The target is an HxlR family transcriptional regulator from Pseudomonadota.

Target sequence: MEMPLRPTVLPDCTGVGDVLSRIGDKWSVQIIVVLHDSAQRFNGVKRGVPGISQQMLTRTLRNLERDGLVDRTVRASKPPQVEYVLTPLGRSLAGPVRALAAWAIEHRAAICDSRTTFDASEDENAHR

Starting nanobody, numbered sequentially along the chain: QVQLVESGGGLVQAGGSLRLSCAASGRTFDVNAMGWFRQAQGKEREFVATIFLKKGNTYYTNSVKGRFTISRDDATNTVYLQMNSLKPEDTAIYYCAAAQAPEDEGSSVPDDYNYWGQGTQVTVSS

Predicted starting complex, target first:
Amino acid sequence: MEMPLRPTVLPDCTGVGDVLSRIGDKWSVQIIVVLHDSAQRFNGVKRGVPGISQQMLTRTLRNLERDGLVDRTVRASKPPQVEYVLTPLGRSLAGPVRALAAWAIEHRAAICDSRTTFDASEDENAHR
Amino acid sequence: QVQLVESGGGLVQAGGSLRLSCAASGRTFDVNAMGWFRQAQGKEREFVATIFLKKGNTYYTNSVKGRFTISRDDATNTVYLQMNSLKPEDTAIYYCAAAQAPEDEGSSVPDDYNYWGQGTQVTVSS
Repeated sequence: MEMPLRPTVLPDCTGVGDVLSRIGDKWSVQIIVVLHDSAQRFNGVKRGVPGISQQMLTRTLRNLERDGLVDRTVRASKPPQVEYVLTPLGRSLAGPVRALAAWAIEHRAAICDSRTTFDASEDENAHR
Repeated sequence: QVQLVESGGGLVQAGGSLRLSCAASGRTFDVNAMGWFRQAQGKEREFVATIFLKKGNTYYTNSVKGRFTISRDDATNTVYLQMNSLKPEDTAIYYCAAAQAPEDEGSSVPDDYNYWGQGTQVTVSS
């Protein structure tokens, strides 16, 4: 075992780790990508992130708001209208996130081919 | 999921009244708002009224304010639209809609609503 799952972290490690966790979290990444294109209402975001549940979206948006990446704004109308929008900090993260997504999309086939070759090699080398 | 079934539409003379019903069934736990939209022939679907189920707040488009009342029967998961003083311009297909979203995030925009009924025709003759 290389690393145990423990809650013990230093403040600096926790801060960097939390930011890096946003990059690795597929829900947060997809929400940031959706909001980069335009401000969205709750169910607009939900439609843009296939497979996310209402509860997971609520939790993830709350976390992004807590991290200062997303603002929840309420316009005074009847009924009130709520929108989610990237903050300047959130927008600064969207560029790196989109670049990584673009890289993944472009090289998906090559990665899949490599996995196929590796898996075939593993089957041939199995000692069973 | 949530299923919505409307009833109560029909033909009525100007000045008359109708009450539309919308029964919700299925996984209604996360439904925070229910409302009514209408679509006249050749026009876009427009907001009529909504009720937020937790706080009970109601909202209406200006053209129906004072004539229409939205209400809810919690015991039967049914939302009503009482339409009084009907005018020919109220003629439309009326759709019930339900939103699954946090608290007060239903609105006058159709895109906020996840589930829609099949619609019920309301025709007001002059």

All structures and binding outcomes here are computed predictions, untested by experiment.

The binder's Ser108, in CDR3, grazes target Pro79 and Gln81. Is Ser108Arg predicted to bind better than the starting design?

Result: No, predicted comparable, so it is dropped. Arg108 hydrogen-bonds to the target's Lys78 backbone and rests against Pro79, but binder Phe47 loses Pro79, perhaps cancelling the gain.

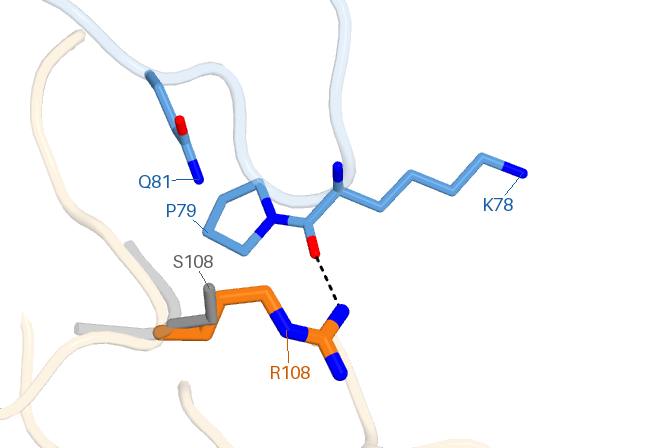
Ser108Arg near target Lys78, Pro79 and Gln81, with the old side chain gray, the new one orange and target residues blue. These views use one predicted model apiece and draw its polar contacts as dashes; some don't hold up in repeat predictions, and the text doesn't count them.

Binder Pro102, in CDR3, lies against Phe42 on a target helix. Is Pro102Leu expected to retain less affinity than the running best?

Result: Yes, far less, and no reliable bound structure emerges. Leucine is also hydrophobic, so proline's rigid ring may be needed to shape the loop.

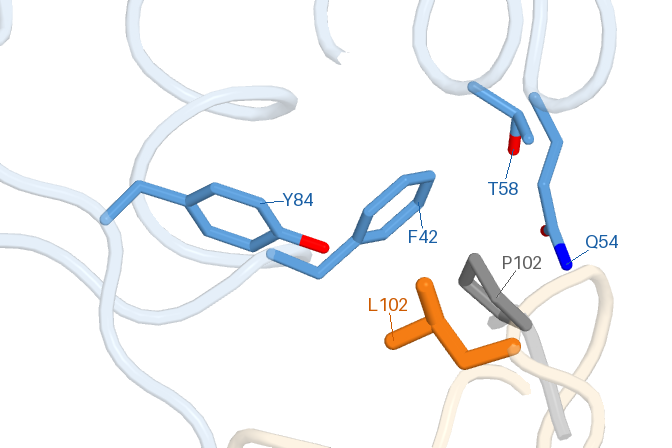
Pro102Leu with target Phe42, Gln54, Thr58 and Tyr84.

Binder Gly106, in CDR3, brushes target Pro79 and Pro80. Is Gly106Ala predicted to harm or help the complex?

Result: Help, and this becomes the running best. Ala106 itself still makes only glancing contact. Binder Pro102 gains target Gln54 and binder Ser107 gains Gln81, while binder Gln100 loses a backbone hydrogen bond with Asn43. Alanine may steady the loop by limiting its flexibility.

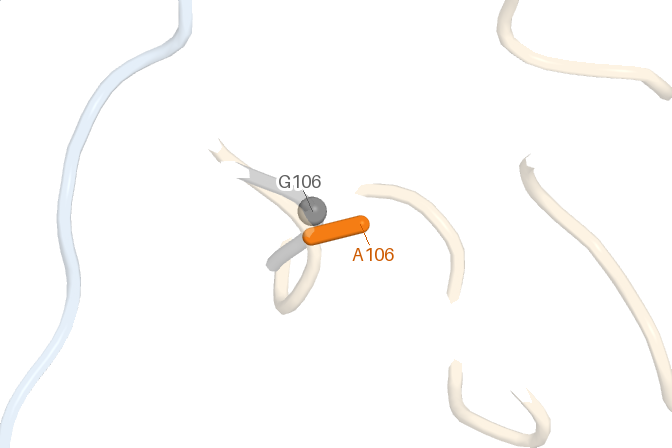
Gly106Ala, with no target residue near enough to draw.

Binder Asp30, in CDR1, contacts target Gln54, and Val109, in CDR3, contacts Arg41 and Gln81. Is Asp30Gly + Val109Tyr predicted to be the better binder?

Result: Yes, predicted better, and both edits are kept. Gly30 only skims Gln54. Tyr109 keeps valine's partners and adds a hydrogen bond to Gln81, although binder Ser107 loses its bond to Arg41. A broad ring with a hydroxyl plausibly suits this polar patch, but neither edit can be credited alone.

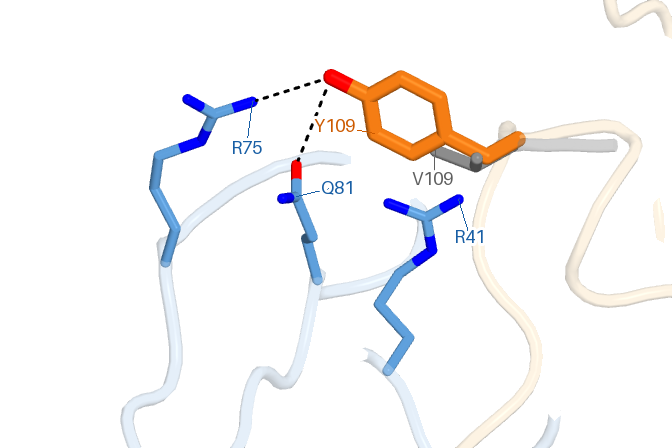
Val109Tyr with target Arg41, Arg75 and Gln81.

Binder Tyr59, in CDR2, covers the target's Lys78, Pro79 and Pro80 loop, while Asp104, in CDR3, forms a salt bridge with Arg72. Is Tyr59Phe + Asp104Val expected to retain less affinity?

Result: Yes, far less. Phe59 covers the same loop, but Val104 finds no lasting partner. Binder Glu103 takes up a bridge to Arg72, and binder Glu105 loses its packing against Phe42 and Val82. Removing the acid may unsettle this part of CDR3.

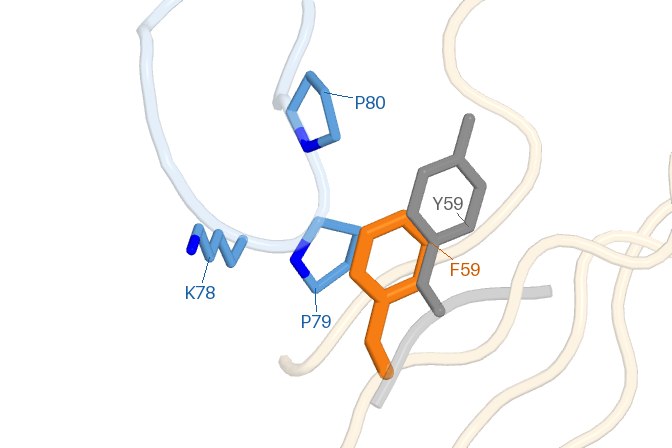
Tyr59Phe with target Lys78, Pro79 and Pro80.

In the running best, binder Ser108 lightly touches target Lys78 and Pro79. Is Ser108Arg predicted to be harmful or helpful here?

Result: Neither; it is roughly neutral and is not kept. Arg108 again bonds to the Lys78 backbone, which seems insufficient by itself.

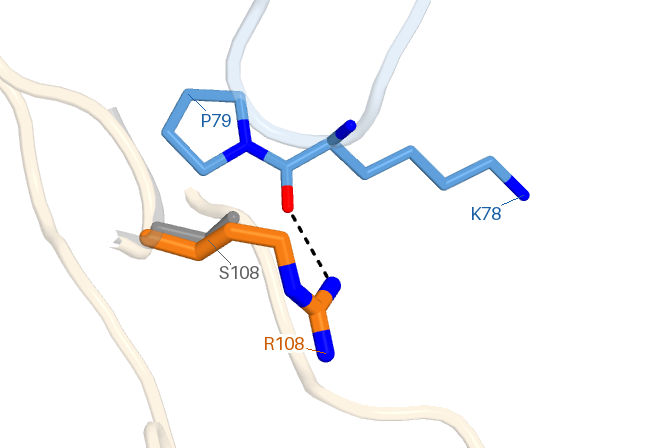
Ser108Arg with target Lys78 and Pro79.

Binder Tyr59 still lies across target Lys78, Pro79 and Pro80. Is Tyr59Phe alone predicted to bind better?

Result: No, predicted comparable, so tyrosine stays. Phe59 keeps the same contacts, suggesting that the hydroxyl is dispensable. The earlier paired loss therefore points to Asp104Val, alone or in combination.

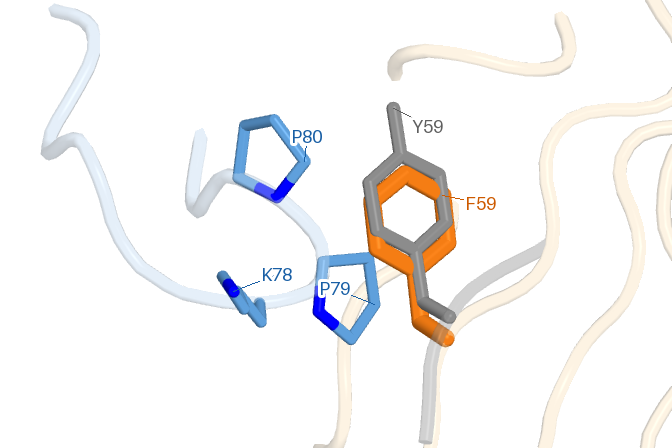
Tyr59Phe against target Lys78, Pro79 and Pro80.

Binder Ala101 and Pro102, in CDR3, both touch target Phe42 and Gln54, Ala101 reaching the latter through a backbone hydrogen bond. Is Ala101Met + Pro102Tyr expected to retain less affinity?

Result: Yes, it retains less. Met101 preserves alanine's contacts. Tyr102 keeps Phe42, gives up Gln54, reaches Thr58 and hydrogen-bonds to Arg62, while binder Glu105 loses Phe42. The new contacts may not repay the added bulk or the loss of proline's rigidity.

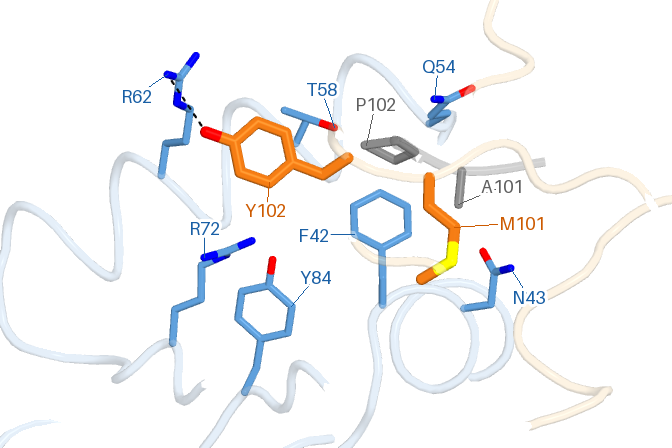
Ala101Met + Pro102Tyr with target residues including Phe42, Gln54, Thr58 and Arg62.

In CDR3, binder Ser107 contacts target Gln81. Asp112 lies against Arg41, forms a salt bridge with it, and shares a backbone hydrogen bond with Asn43. Is Ser107Ala + Asp112Gly predicted to harm or help?

Result: Harm, severely, leaving no dependable binding mode. Losing the charge that pairs with Arg41 is a plausible cause, though the edits are not separated.

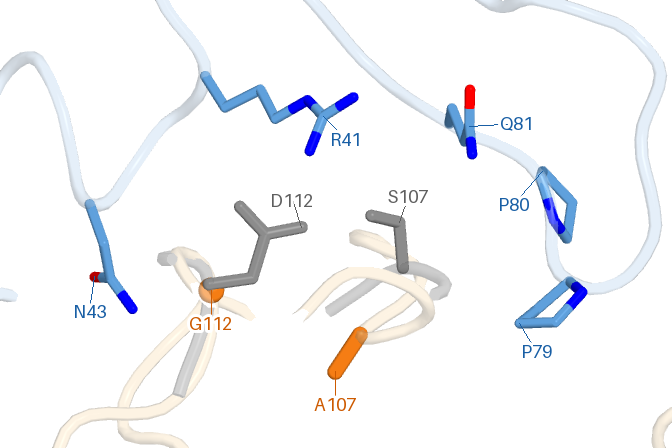
Ser107Ala + Asp112Gly with target Arg41, Asn43, Pro79, Pro80 and Gln81.

Binder Phe52, in CDR2, rests against target Pro79, and Ser108 grazes Lys78 and Pro79. Is Phe52Leu + Ser108Arg predicted to be the better binder?

Result: Yes, predicted better, and the pair enters the running best. Leu52 has no steady target contact, while Arg108 bonds to the Lys78 backbone and leans on Pro79. Binder Gln100 gains hydrogen bonds with Asn43 and Lys46 and contact with Gln54. Binder Ala101 and Glu105 lose packing against Phe42, and Pro102 loses Gln54. Since Ser108Arg alone was neutral, the gain seems to need Leu52, whose smaller size may let CDR3 resettle.

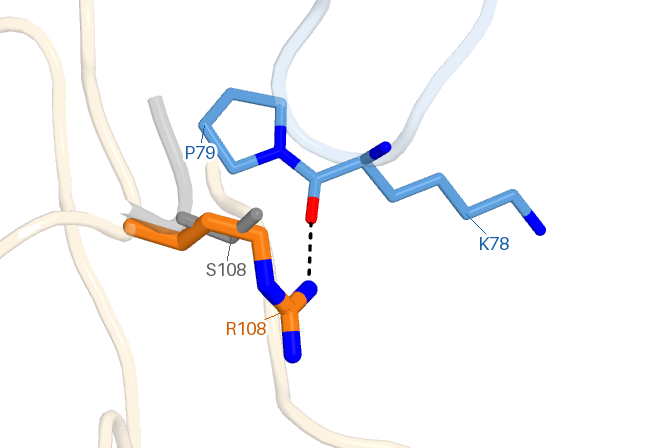
Ser108Arg beside target Lys78 and Pro79.

Binder Tyr59 spans target Lys78, Pro79 and Pro80, and Arg108 holds the same loop at Lys78 and Pro79. Is Tyr59Leu + Arg108Leu expected to retain less affinity?

Result: Yes, far less. Leu59 misses Pro80, Leu108 merely brushes Gln81, and binder Tyr109 no longer packs against Gln81. Leucine offers neither a flat ring for the prolines nor a side-chain donor for the backbone, and either loss could contribute.

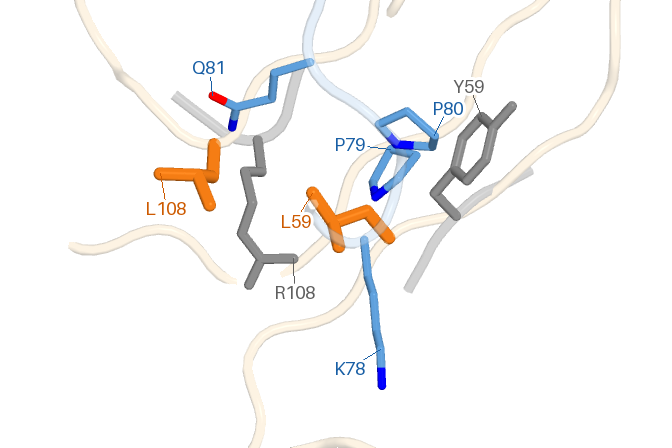
Tyr59Leu + Arg108Leu with target Lys78, Pro79, Pro80 and Gln81.

Binder Pro102 sits against target Phe42, and Asp104 pairs with Arg72. Is Pro102Tyr + Asp104Thr predicted to be harmful or helpful?

Result: Very harmful, with no trustworthy placement on the target. Proline's constraint and aspartate's charge disappear together, so their shares of the loss are unknown.

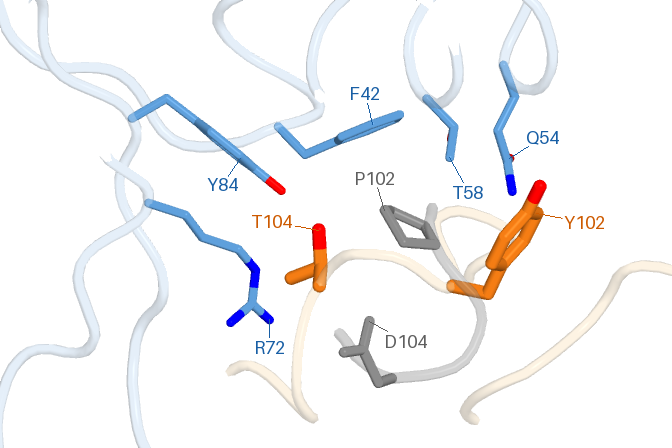
Pro102Tyr + Asp104Thr with target Phe42, Gln54, Thr58, Arg72 and Tyr84.

Binder Tyr109 lies against target Arg41 and Gln81 and hydrogen-bonds to the latter. Is Tyr109Ser predicted to bind better?

Result: No, predicted worse. Ser109 hydrogen-bonds to Arg41 but loses the packing and the link to Gln81. A hydroxyl alone is apparently not enough without the ring's surface and reach.

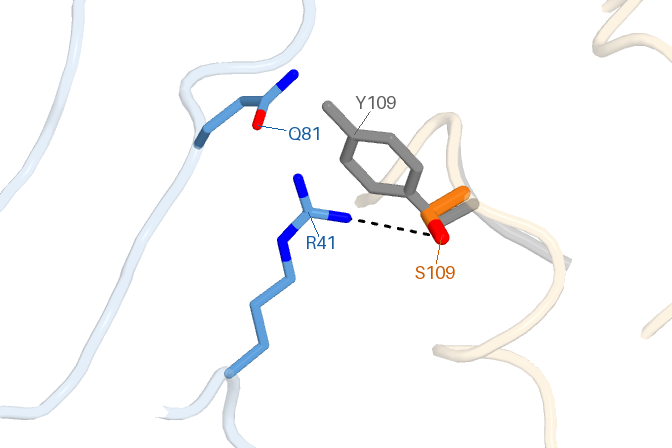
Tyr109Ser with target Arg41 and Gln81.

Binder Ser107 now only skims target Pro79, while Asp112 still engages Arg41 and Asn43. Is Ser107Gly + Asp112Pro expected to retain less affinity?

Result: Yes, far less, and the binding mode becomes uncertain. Proline removes the charge and backbone NH at position 112, while glycine may loosen the loop. Either could be responsible.

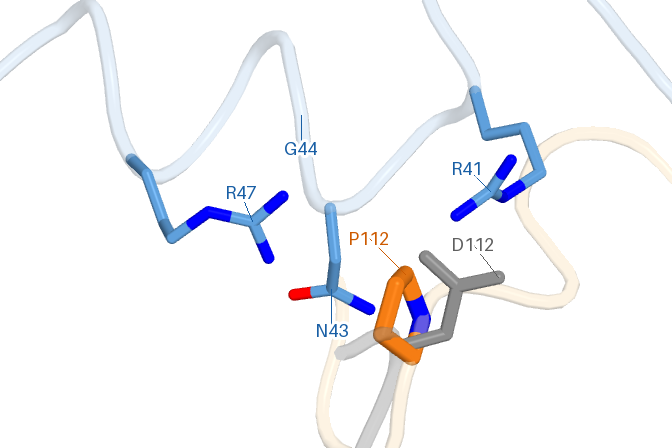
Asp112Pro, laid onto the earlier design's pose, with target Arg41, Asn43, Gly44 and Arg47.

Binder Asp112 has its salt bridge to target Arg41 and its backbone hydrogen bond with Asn43. Is Asp112Lys predicted to harm or help?

Result: Harm, greatly, with no convincing complex. This single edit shows that the position matters in its own right. Lysine probably repels Arg41, and the missing acid could also explain the glycine and proline mutants.

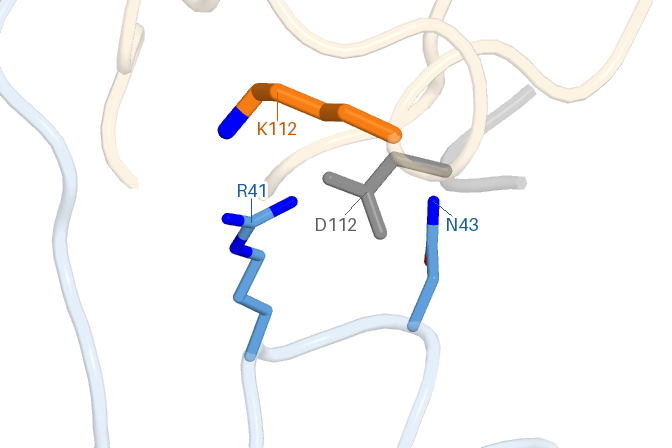
Asp112Lys with target Arg41 and Asn43.

Binder Gly30 grazes target Gln54 and Gln55, and Pro102 contacts Phe42. Is Gly30Ala + Pro102Leu predicted to be the better binder?

Result: No, predicted far worse. Neither new residue holds a target contact, and binder Gln100 loses Asn43, Lys46 and Gln54, despite new CDR3 contacts with Gln81 and Arg47. Pro102Leu is the likelier cause, given its earlier effect alone.

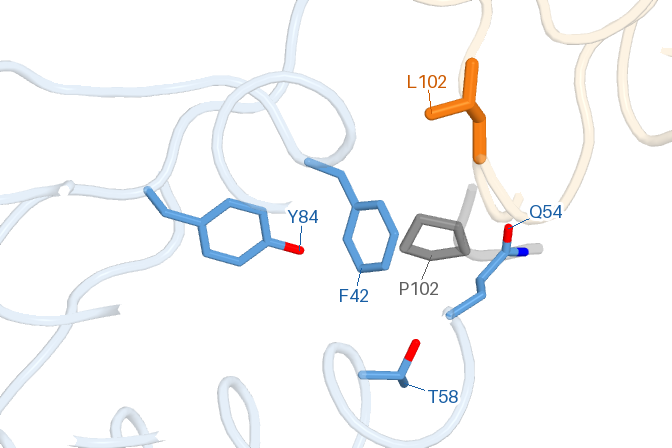
Pro102Leu near target Phe42, Gln54, Thr58 and Tyr84.

The best design overall carries Asp30Gly + Phe52Leu + Gly106Ala + Ser108Arg + Val109Tyr. It is predicted to bind far better than the start, with a confidently modelled interface.

Final sequence: QVQLVESGGGLVQAGGSLRLSCAASGRTFGVNAMGWFRQAQGKEREFVATILLKKGNTYYTNSVKGRFTISRDDATNTVYLQMNSLKPEDTAIYYCAAAQAPEDEASRYPDDYNYWGQGTQVTVSS

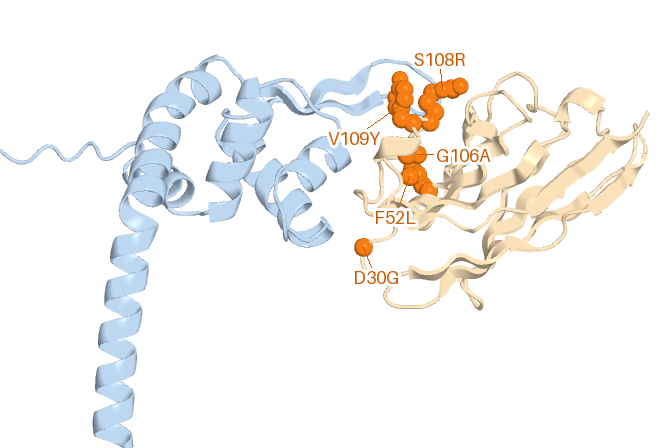
The whole final complex, with the target pale blue, the binder pale orange and side chains that differ from the start as orange spheres.

The predictions favor a binder whose CDR3 meets the target's arginines with acids: Asp112 at Arg41, and Asp104 and Glu105 at Arg72, though Glu105 was never varied. They favor proline at binder position 102 against target Phe42, tyrosine at 109 across Arg41 and Gln81, and alanine over glycine at 106. The target's Lys78, Pro79 and Pro80 loop appears to suit an aromatic ring at binder position 59, either tyrosine or phenylalanine. Arginine at 108 is favored there in company with leucine at 52.

The predictions argue against removing the acids at binder positions 104 and 112, replacing Pro102 with a bulkier residue, shrinking Tyr109 to serine, or placing leucines at both 59 and 108. A new hydrogen bond alone does not assure better predicted binding.